Reading a nanobody interface on a plant cytochrome P450

The starting design is a 114-residue nanobody set against a largely helical patch of a cytochrome P450 from a flowering plant.

Target sequence: MIFRGTDTTALLTEWVMAELVLNPEAQRRLQTELDSAAATIGTCALADSYVARLPYLQAVVKETLRLHPPGPLLSWARLSTSDVHLSNGMVVPAHTTAMVNMWAITHDPTVWSDPLVFKPDRFLEADVDVRGGDLRLAPFGAGRRVCPGKNLGLVTVARWVAELAYRFEWVAEPEHPVDLSEVLKLSCEMKHPLRAKAVPRN

Starting design: QVQLVESGGGLVQAGGSLRLSCAASGSNISLYVMGWYRQAPGKQRELVAAIFFLGDTEYADSVKGRFTLSRDNAKNTVYLQMNSLKPEDTAVYYCNVYDGRQYWGQGTQVTVSS

Computed backbone of the complex, before any changes:
């Protein structure tokens, strides 16, 4: 199966699936969680209304956002037509676009142990708000410029990952190993679209 | 490898209360959805209540407001508090977990007399 993301939701889903293919232990752990929920309430457990109740699924998505922020150099501010005087004495000239290096924040080893390693467990013990309340992980911006559709997009990604992981075991194709190389366009994309084999489970 | 042991069933008059316990061993129950099912004679086993990973609960419509499911992670045990019992609640009650395989307890009989 070839997976090509064309918007932020699809891009994040592609990154999640790539990490799950490369981390079969995490994929199996996720599948156990999904199977346990679905065995009790059926596929209602995979619905938009239930995906927030799936703590490992949420942890997988958050860790993917940390490792692969879709907008690593976000433009979060549009300054007024006049100079801005900061409390430290600096002046930001009018019409300046301010940017935040989100990749540097999400990979800072003083904040994140083993910052280059895919470890969803880091999010099982701590509730990190990805919606802009916690500046350690603000992939959709923070403050007045927080993306207004962020909650709907995150629910959609979680639901798609839940459906994909519930129905299939995802393994690398022998001829097309998973390549986490990036290319920056409007969003940070996989340089090569994910290719993976879908092995039916349920 | 998971073992589930139910207890707390018995005979009670309508309007009375019982507290069922399900002690688990061989697995940490906080990692799974835990369920209580019941089976009346001649009927199919039905879900009564479930407790999810974060401690949130769901109930069958027939028991909402009367039954309360809780979990004690330190004791690896779930509890079903059954209040305002009715004769139609008469059944064998089973504790359940799914971790890739179905595990059931032996069942505990609840009998509600008019």

Residues are numbered sequentially along each chain, not by an antibody scheme. All structures and binding effects here are calculated, and only experiments could confirm them.

In the binder's CDR1, Tyr32 lies against target Thr32 and Ser36, while Val33 touches target Ser36, Ala37 and Thr40 and hydrogen-bonds to Ser36 through the backbone. Framework Leu47 also meets target Thr40. In CDR2, Phe52 rests on target Ile41, Phe53 spans target Glu33, Ala37, Leu54 and Pro55, and the binder's Leu54 touches that same proline. Binder Asp56 and Glu58 form salt bridges with target Arg53. In CDR3, Tyr98 covers target Asp35, Ser36 and Ala39, with a backbone hydrogen bond to Ser36.

This is our first working design. Edits are always made on the working design and judged against it.

Problem: What happens with lysine in place of Tyr32 in CDR1?

Solution: The design is predicted to bind much worse. The tyrosine lies against target Thr32 and Ser36, whereas with lysine the nanobody cannot be placed reliably. In this setting, a flexible, charged chain seems a poor substitute for the broad ring.

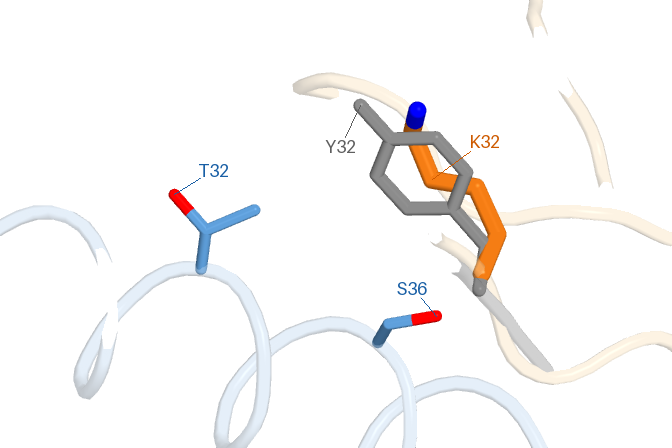
Lysine in place of binder Tyr32 near target Thr32 and Ser36, with the old side chain gray, the new one orange and target residues blue. Throughout, dashed lines are the polar contacts of just the one model drawn; the text follows the consensus of the predictions, so the two can differ.

Problem: How does the binder fare with proline in place of Phe53 in CDR2?

Solution: Predicted binding is improved. Proline keeps the contact with target Pro55 but gives up target Glu33, Ala37 and Leu54. Meanwhile binder Phe52 gains target Arg53 and Leu54, and binder Glu58 reaches target Tyr50. The small, rigid residue may let its neighbors settle closer. This becomes the working design.

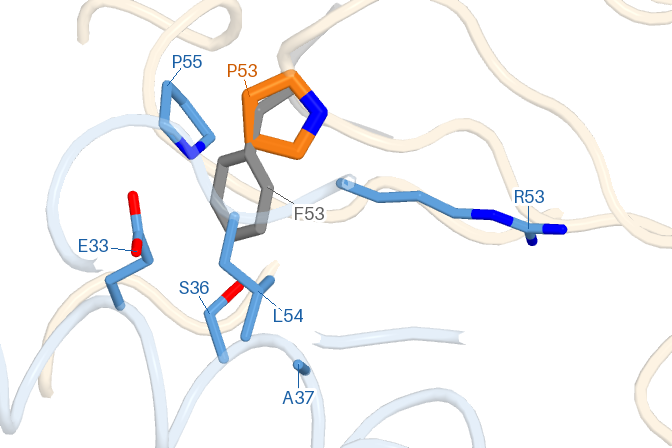
Proline in place of binder Phe53, with target Glu33, Ser36, Ala37, Arg53, Leu54 and Pro55.

Problem: What follows from methionine in place of Tyr32 together with proline in place of Glu58?

Solution: The pair comes out far behind in the prediction, with no dependable binding position. It removes the ring beside target Thr32 and Ser36, and the acid that touches target Tyr50 and pairs with Arg53. Proline may also distort the binder's backbone, but we cannot apportion the blame.

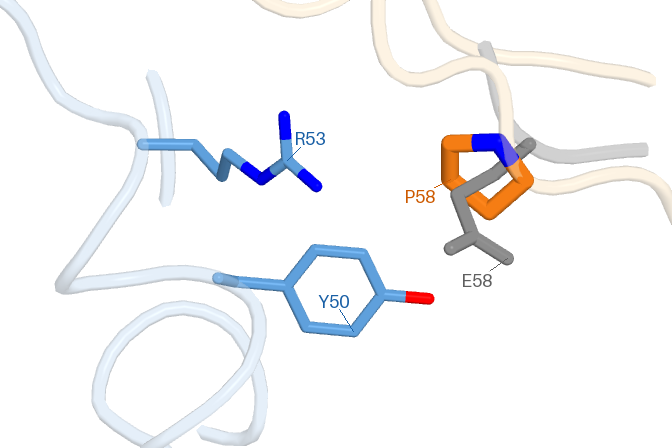
Proline in place of binder Glu58, beside target Tyr50 and Arg53.

Problem: What about leucine in place of Phe52 in CDR2, with glutamate in place of Asp99 in CDR3?

Solution: Predicted binding is reduced. Phe52 nestles among target Ile41, Tyr50, Arg53 and Leu54, and leucine retains only Arg53. Binder Asp99 merely grazes target Thr32, and glutamate finds no consistent partner. The lost aromatic packing is the likelier cause, though the edits are not separated.

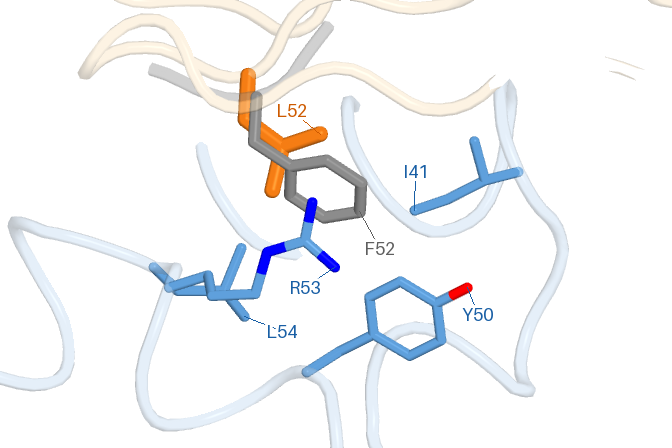
Leucine in place of binder Phe52, among target Ile41, Tyr50, Arg53 and Leu54.

Problem: And tyrosine in place of Phe52, on its own?

Solution: The design is predicted to bind worse, and its placement becomes uncertain. Tyrosine adds only a hydroxyl to the ring lying among target Ile41, Tyr50, Arg53 and Leu54. That largely nonpolar niche may offer the hydroxyl neither room nor a hydrogen-bond partner.

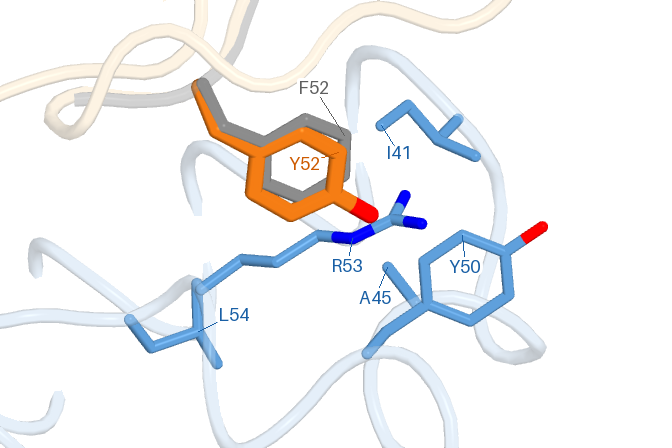
Tyrosine in place of binder Phe52, with target Ile41, Ala45, Tyr50, Arg53 and Leu54.

Problem: What is the effect of phenylalanine in place of Pro53 and threonine in place of Asp56, both in CDR2?

Solution: Together they are predicted to be strongly deleterious, and no clear binding arrangement emerges. Pro53 touches target Pro55, while Asp56 forms a salt bridge with target Arg53 that neutral threonine cannot make. Since the starting design docks with Phe53, the missing acid probably accounts for the lost placement.

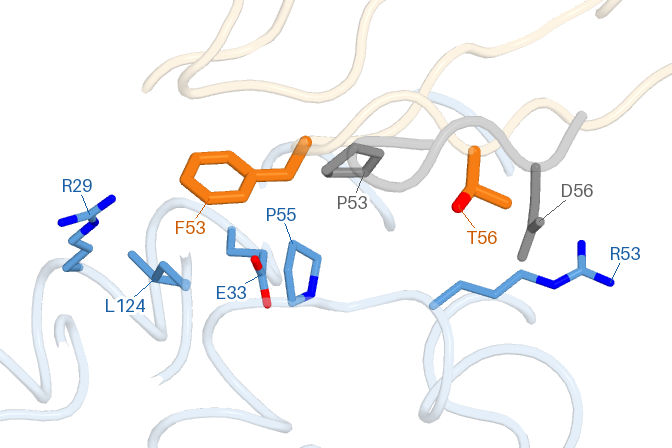
Phenylalanine in place of binder Pro53 and threonine in place of Asp56, with target Arg29, Glu33, Arg53, Pro55 and Leu124.

Problem: What does aspartate in place of Thr57 do in CDR2?

Solution: Predicted binding is sharply reduced, and the complex is no longer modelled with confidence. Thr57 only brushes target Arg53, so the contacts do not explain this. Perhaps another acid between binder Asp56 and Glu58 crowds like charges, or the branched threonine supports the local fold.

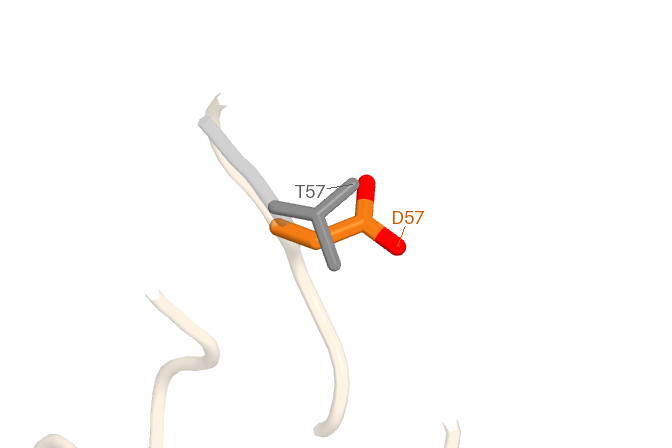
Aspartate in place of binder Thr57, with no target residue near enough to be drawn.

Problem: Suppose CDR2 has phenylalanine in place of Leu54 and valine in place of Glu58. What then?

Solution: This design is predicted to bind far worse and finds no settled position. Binder Leu54 fits against target Arg53 and Pro55, where a ring may be too bulky. Valine cannot reproduce the glutamate's salt bridge to target Arg53. Either change could be responsible.

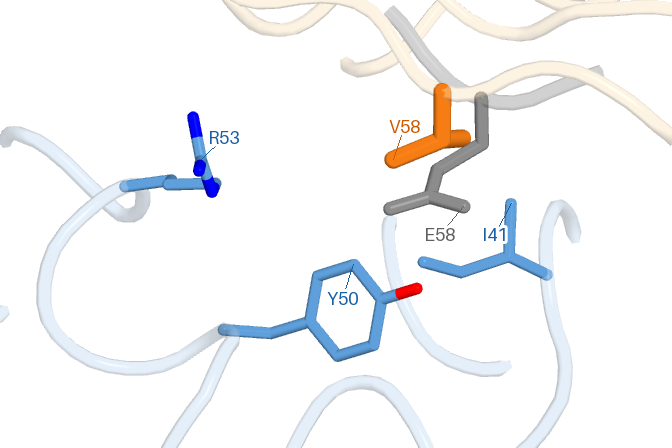
Valine in place of binder Glu58, with target Ile41, Tyr50 and Arg53.

Problem: How does histidine in place of Val33 in CDR1 turn out?

Solution: It falls far behind in the prediction, with the docking left unresolved. Valine sits close against target Ser36, Ala37 and Thr40 and makes a backbone hydrogen bond to Ser36. A larger, polar ring probably cannot fit so near the helix.

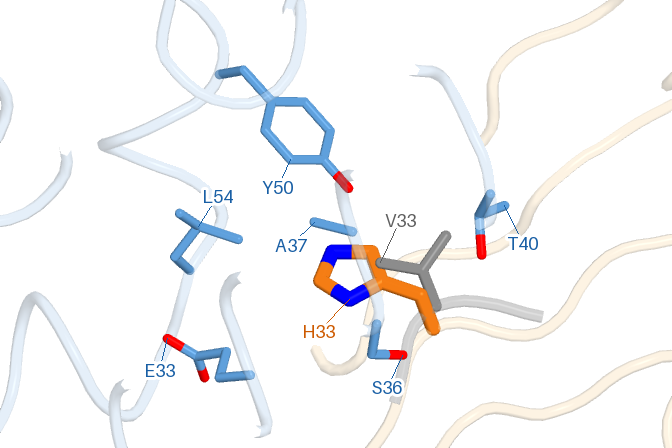
Histidine in place of binder Val33, with target Glu33, Ser36, Ala37, Thr40, Tyr50 and Leu54.

Problem: What comes of serine in place of Phe52 and leucine in place of Asp99?

Solution: Predicted binding is greatly reduced, and no trustworthy complex results. Serine is too small to fill the space among target Ile41, Tyr50, Arg53 and Leu54, which plausibly explains much of the loss. Binder Asp99 has little contact beyond skimming target Thr32, but its replacement may contribute.

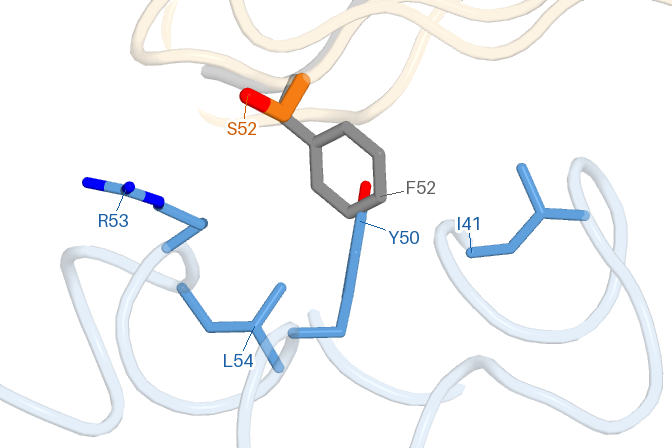
Serine in place of binder Phe52, among target Ile41, Tyr50, Arg53 and Leu54.

Problem: Where does tryptophan in place of Glu58 leave the design?

Solution: It comes out behind in the prediction. Glutamate lies against target Tyr50 and pairs with Arg53, whereas tryptophan loses the salt bridge and hardly reaches Tyr50. Extra aromatic surface apparently does not make up for the charge.

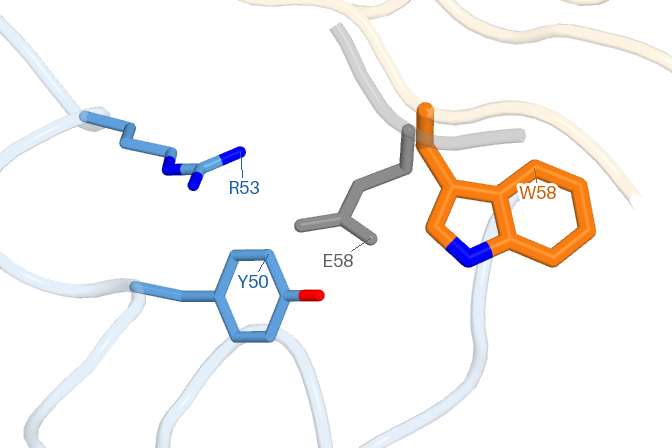
Tryptophan in place of binder Glu58, beside target Tyr50 and Arg53.

Problem: What if tyrosine in place of Phe52 is combined with leucine in place of Gly100 in CDR3?

Solution: The combination is predicted to be severely deleterious, and its position on the target is uncertain. Tyrosine again brings a hydroxyl toward target Ile41, Tyr50, Arg53 and Leu54, but alone it costs less. Gly100 scarcely meets target Thr32, so leucine may add a clash or restrict a turn that needs glycine's flexibility.

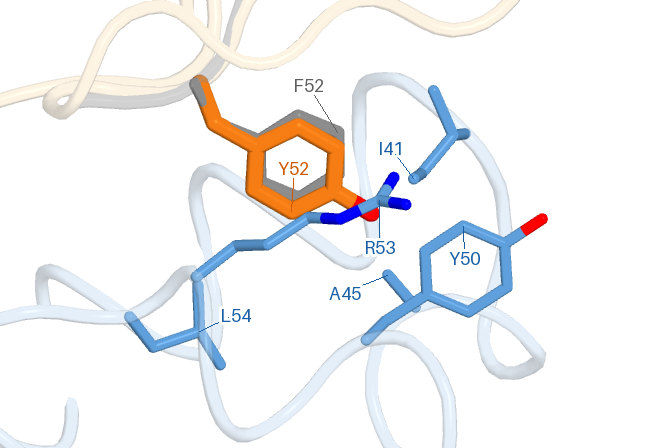
Tyrosine in place of binder Phe52, surrounded by target Ile41, Ala45, Tyr50, Arg53 and Leu54.

Problem: How do aspartate in place of Glu58 and histidine in place of Tyr98 in CDR3 perform together?

Solution: The design is predicted to bind better. The shorter acid keeps the salt bridge with target Arg53 and now hydrogen-bonds to target Tyr50. Histidine preserves the tyrosine's contacts with target Asp35, Ser36 and Ala39, including the backbone hydrogen bond, and its smaller ring may suit the nearby acid. This comparison cannot credit either edit alone. Both enter the working design.

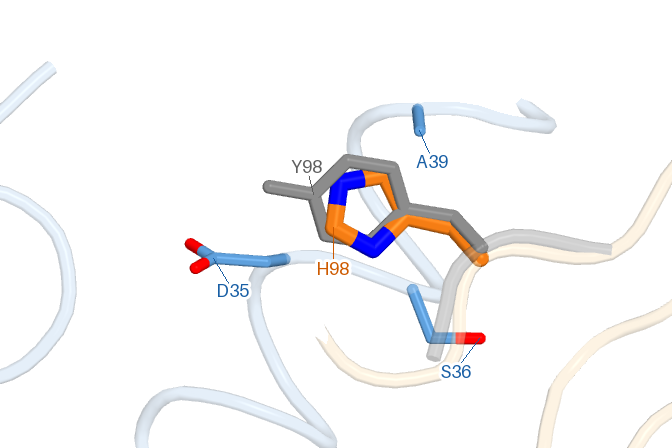
Histidine in place of binder Tyr98, with target Asp35, Ser36 and Ala39.

Problem: What results from arginine in place of Tyr32 and threonine in place of Asn96 in CDR3?

Solution: The pair is predicted to be deleterious. Arginine only skims target Thr32 and Ser36, and threonine, like asparagine, stays at the fringe of target Thr40. Binder Val33 gains a backbone hydrogen bond to target Thr40, and binder Gln102 reaches target Ala39. However, binder Leu47 leaves target Thr40, binder Leu54 leaves target Arg53, and binder His98 loses its hydrogen bond to target Ser36. The losses seem to outweigh the gains.

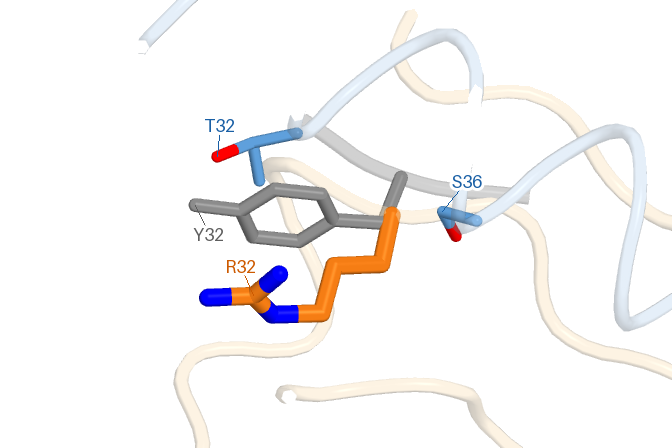
Arginine in place of binder Tyr32, near target Thr32 and Ser36.

Problem: What happens in CDR1 with proline in place of Leu31 and lysine in place of Tyr32?

Solution: This pair comes out ahead in the prediction and is carried into the working design. Leucine just grazes target Arg29, whereas proline rests against target Thr32, and lysine keeps the tyrosine's contacts with target Thr32 and Ser36. Binder Val33 adds a backbone hydrogen bond to target Thr40, binder Ala50 meets target Ile41, and binder Gln102 hydrogen-bonds to the backbone of target Ala39. Binder Leu54 and Asp56 lose packing against target Arg53, and binder His98 loses its hydrogen bond to target Ser36.

Recall that lysine alone does badly in the starting design. Proline may shape the loop to accommodate it, although the intervening edits could also matter.

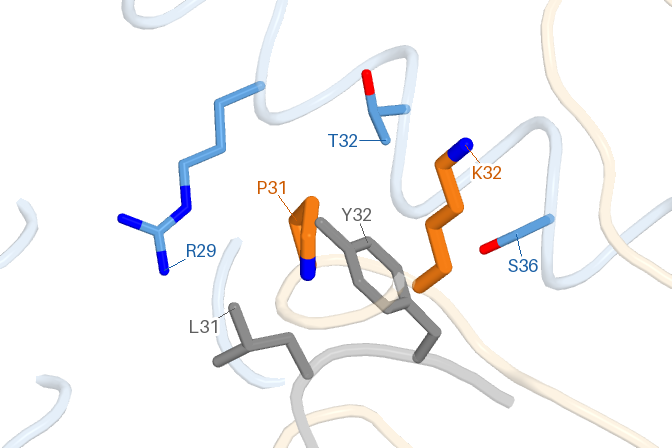
Proline in place of binder Leu31 and lysine in place of Tyr32, with target Arg29, Thr32 and Ser36.

Problem: What is the outcome with histidine in place of Gly35 in CDR1 and glutamate in place of Asp58?

Solution: The design is predicted to bind much worse and cannot be positioned with any assurance. Gly35 is only just in reach of target Thr40, and there may be no space for a ring. Asp58 bonds to target Tyr50 and Arg53, but glutamate retains its charge, making histidine the stronger suspect.

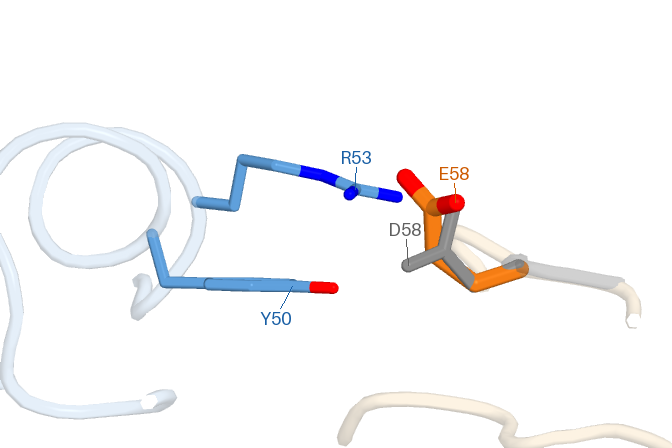
Glutamate in place of binder Asp58, laid onto the earlier design's pose beside target Tyr50 and Arg53.

Problem: What about tyrosine in place of Leu54 with serine in place of Asp58?

Solution: Predicted binding is heavily reduced, with no convincing fit to the target. Binder Leu54 touches target Pro55, and Asp58 bonds to target Tyr50 and Arg53. As in the earlier phenylalanine and valine design, a ring arrives just as an acid leaves, so their effects remain entangled.

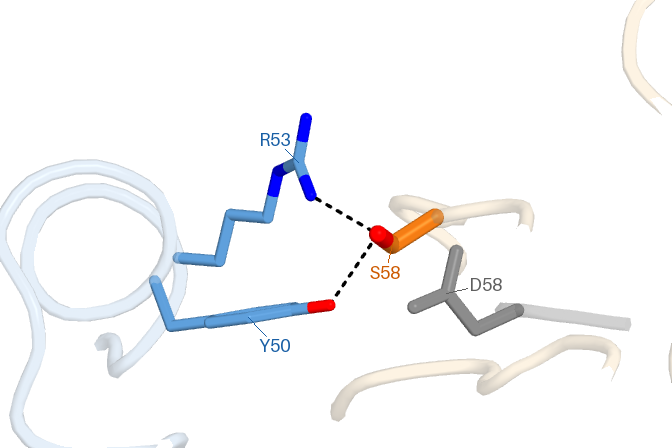
Serine in place of binder Asp58, beside target Tyr50 and Arg53.

Problem: What does glutamate in place of Asp58 do by itself?

Solution: Predicted binding is essentially unchanged, and the working design keeps aspartate. Glutamate holds the salt bridge with target Arg53 and trades the hydrogen bond to target Tyr50 for packing against it. Charge therefore seems to matter more than length. This points to binder His35 as the cause of the earlier large loss, and hints that binder His98 supplied the gain it shared with Asp58, though in a different background.

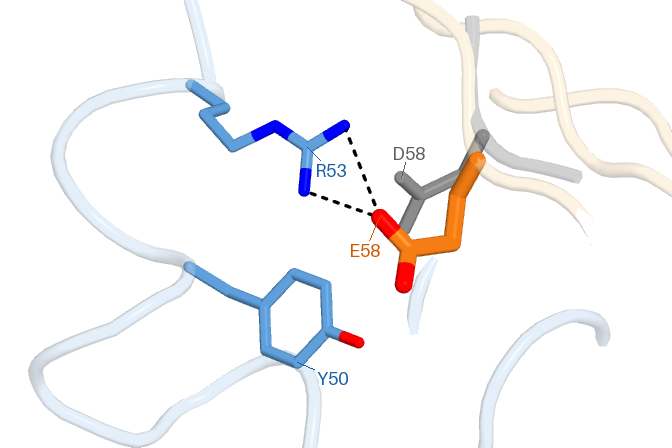
Glutamate in place of binder Asp58, with target Tyr50 and Arg53.

The best design overall carries Pro31, Lys32, Pro53, Asp58 and His98. It is predicted to bind far better than the starting design, and its interface is modelled with confidence.

Final design: QVQLVESGGGLVQAGGSLRLSCAASGSNISPKVMGWYRQAPGKQRELVAAIFPLGDTDYADSVKGRFTLSRDNAKNTVYLQMNSLKPEDTAVYYCNVHDGRQYWGQGTQVTVSS

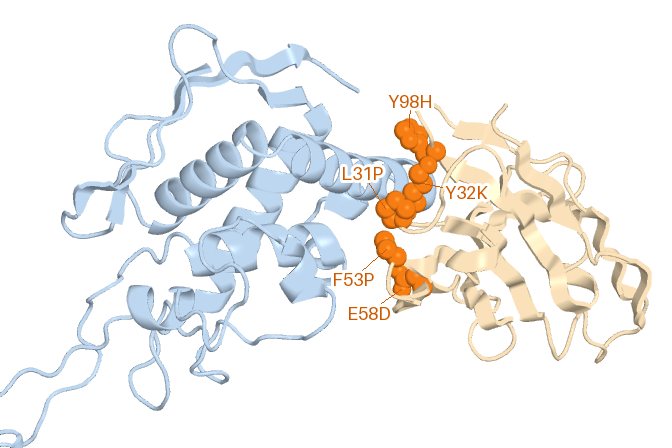
The whole final complex, with the target pale blue, the binder pale orange and side chains that differ from the start as orange spheres.

What, then, does this target want? Around target Ile41, Tyr50, Arg53 and Leu54, the predictions favor phenylalanine at binder position 52, since designs with smaller or more polar residues there all fall behind. They favor acids facing target Arg53: aspartate at binder position 56, and aspartate or glutamate at 58. Beside target Pro55, they favor proline at binder position 53, with leucine retained at 54.

Along the target helix from Thr32 to Thr40, the predictions favor a compact valine at binder position 33, proline and lysine together at 31 and 32, and probably histidine at 98. Hydrogen bonds support this arrangement in the final model: binder Val33 to target Ser36 and Thr40, binder Tyr37 to target Thr40, and binder Gln102 to target Ala39, with binder Thr57 adding one to target Arg53 across the site.

The predictions argue against histidine at binder position 33 or 35, aspartate at 57, and losing either acid that faces target Arg53. Less firmly, they discourage rings at binder position 54 and bulk at 100. Even binder residues with little target contact can matter to predicted binding, so judge each edit together with its neighbors.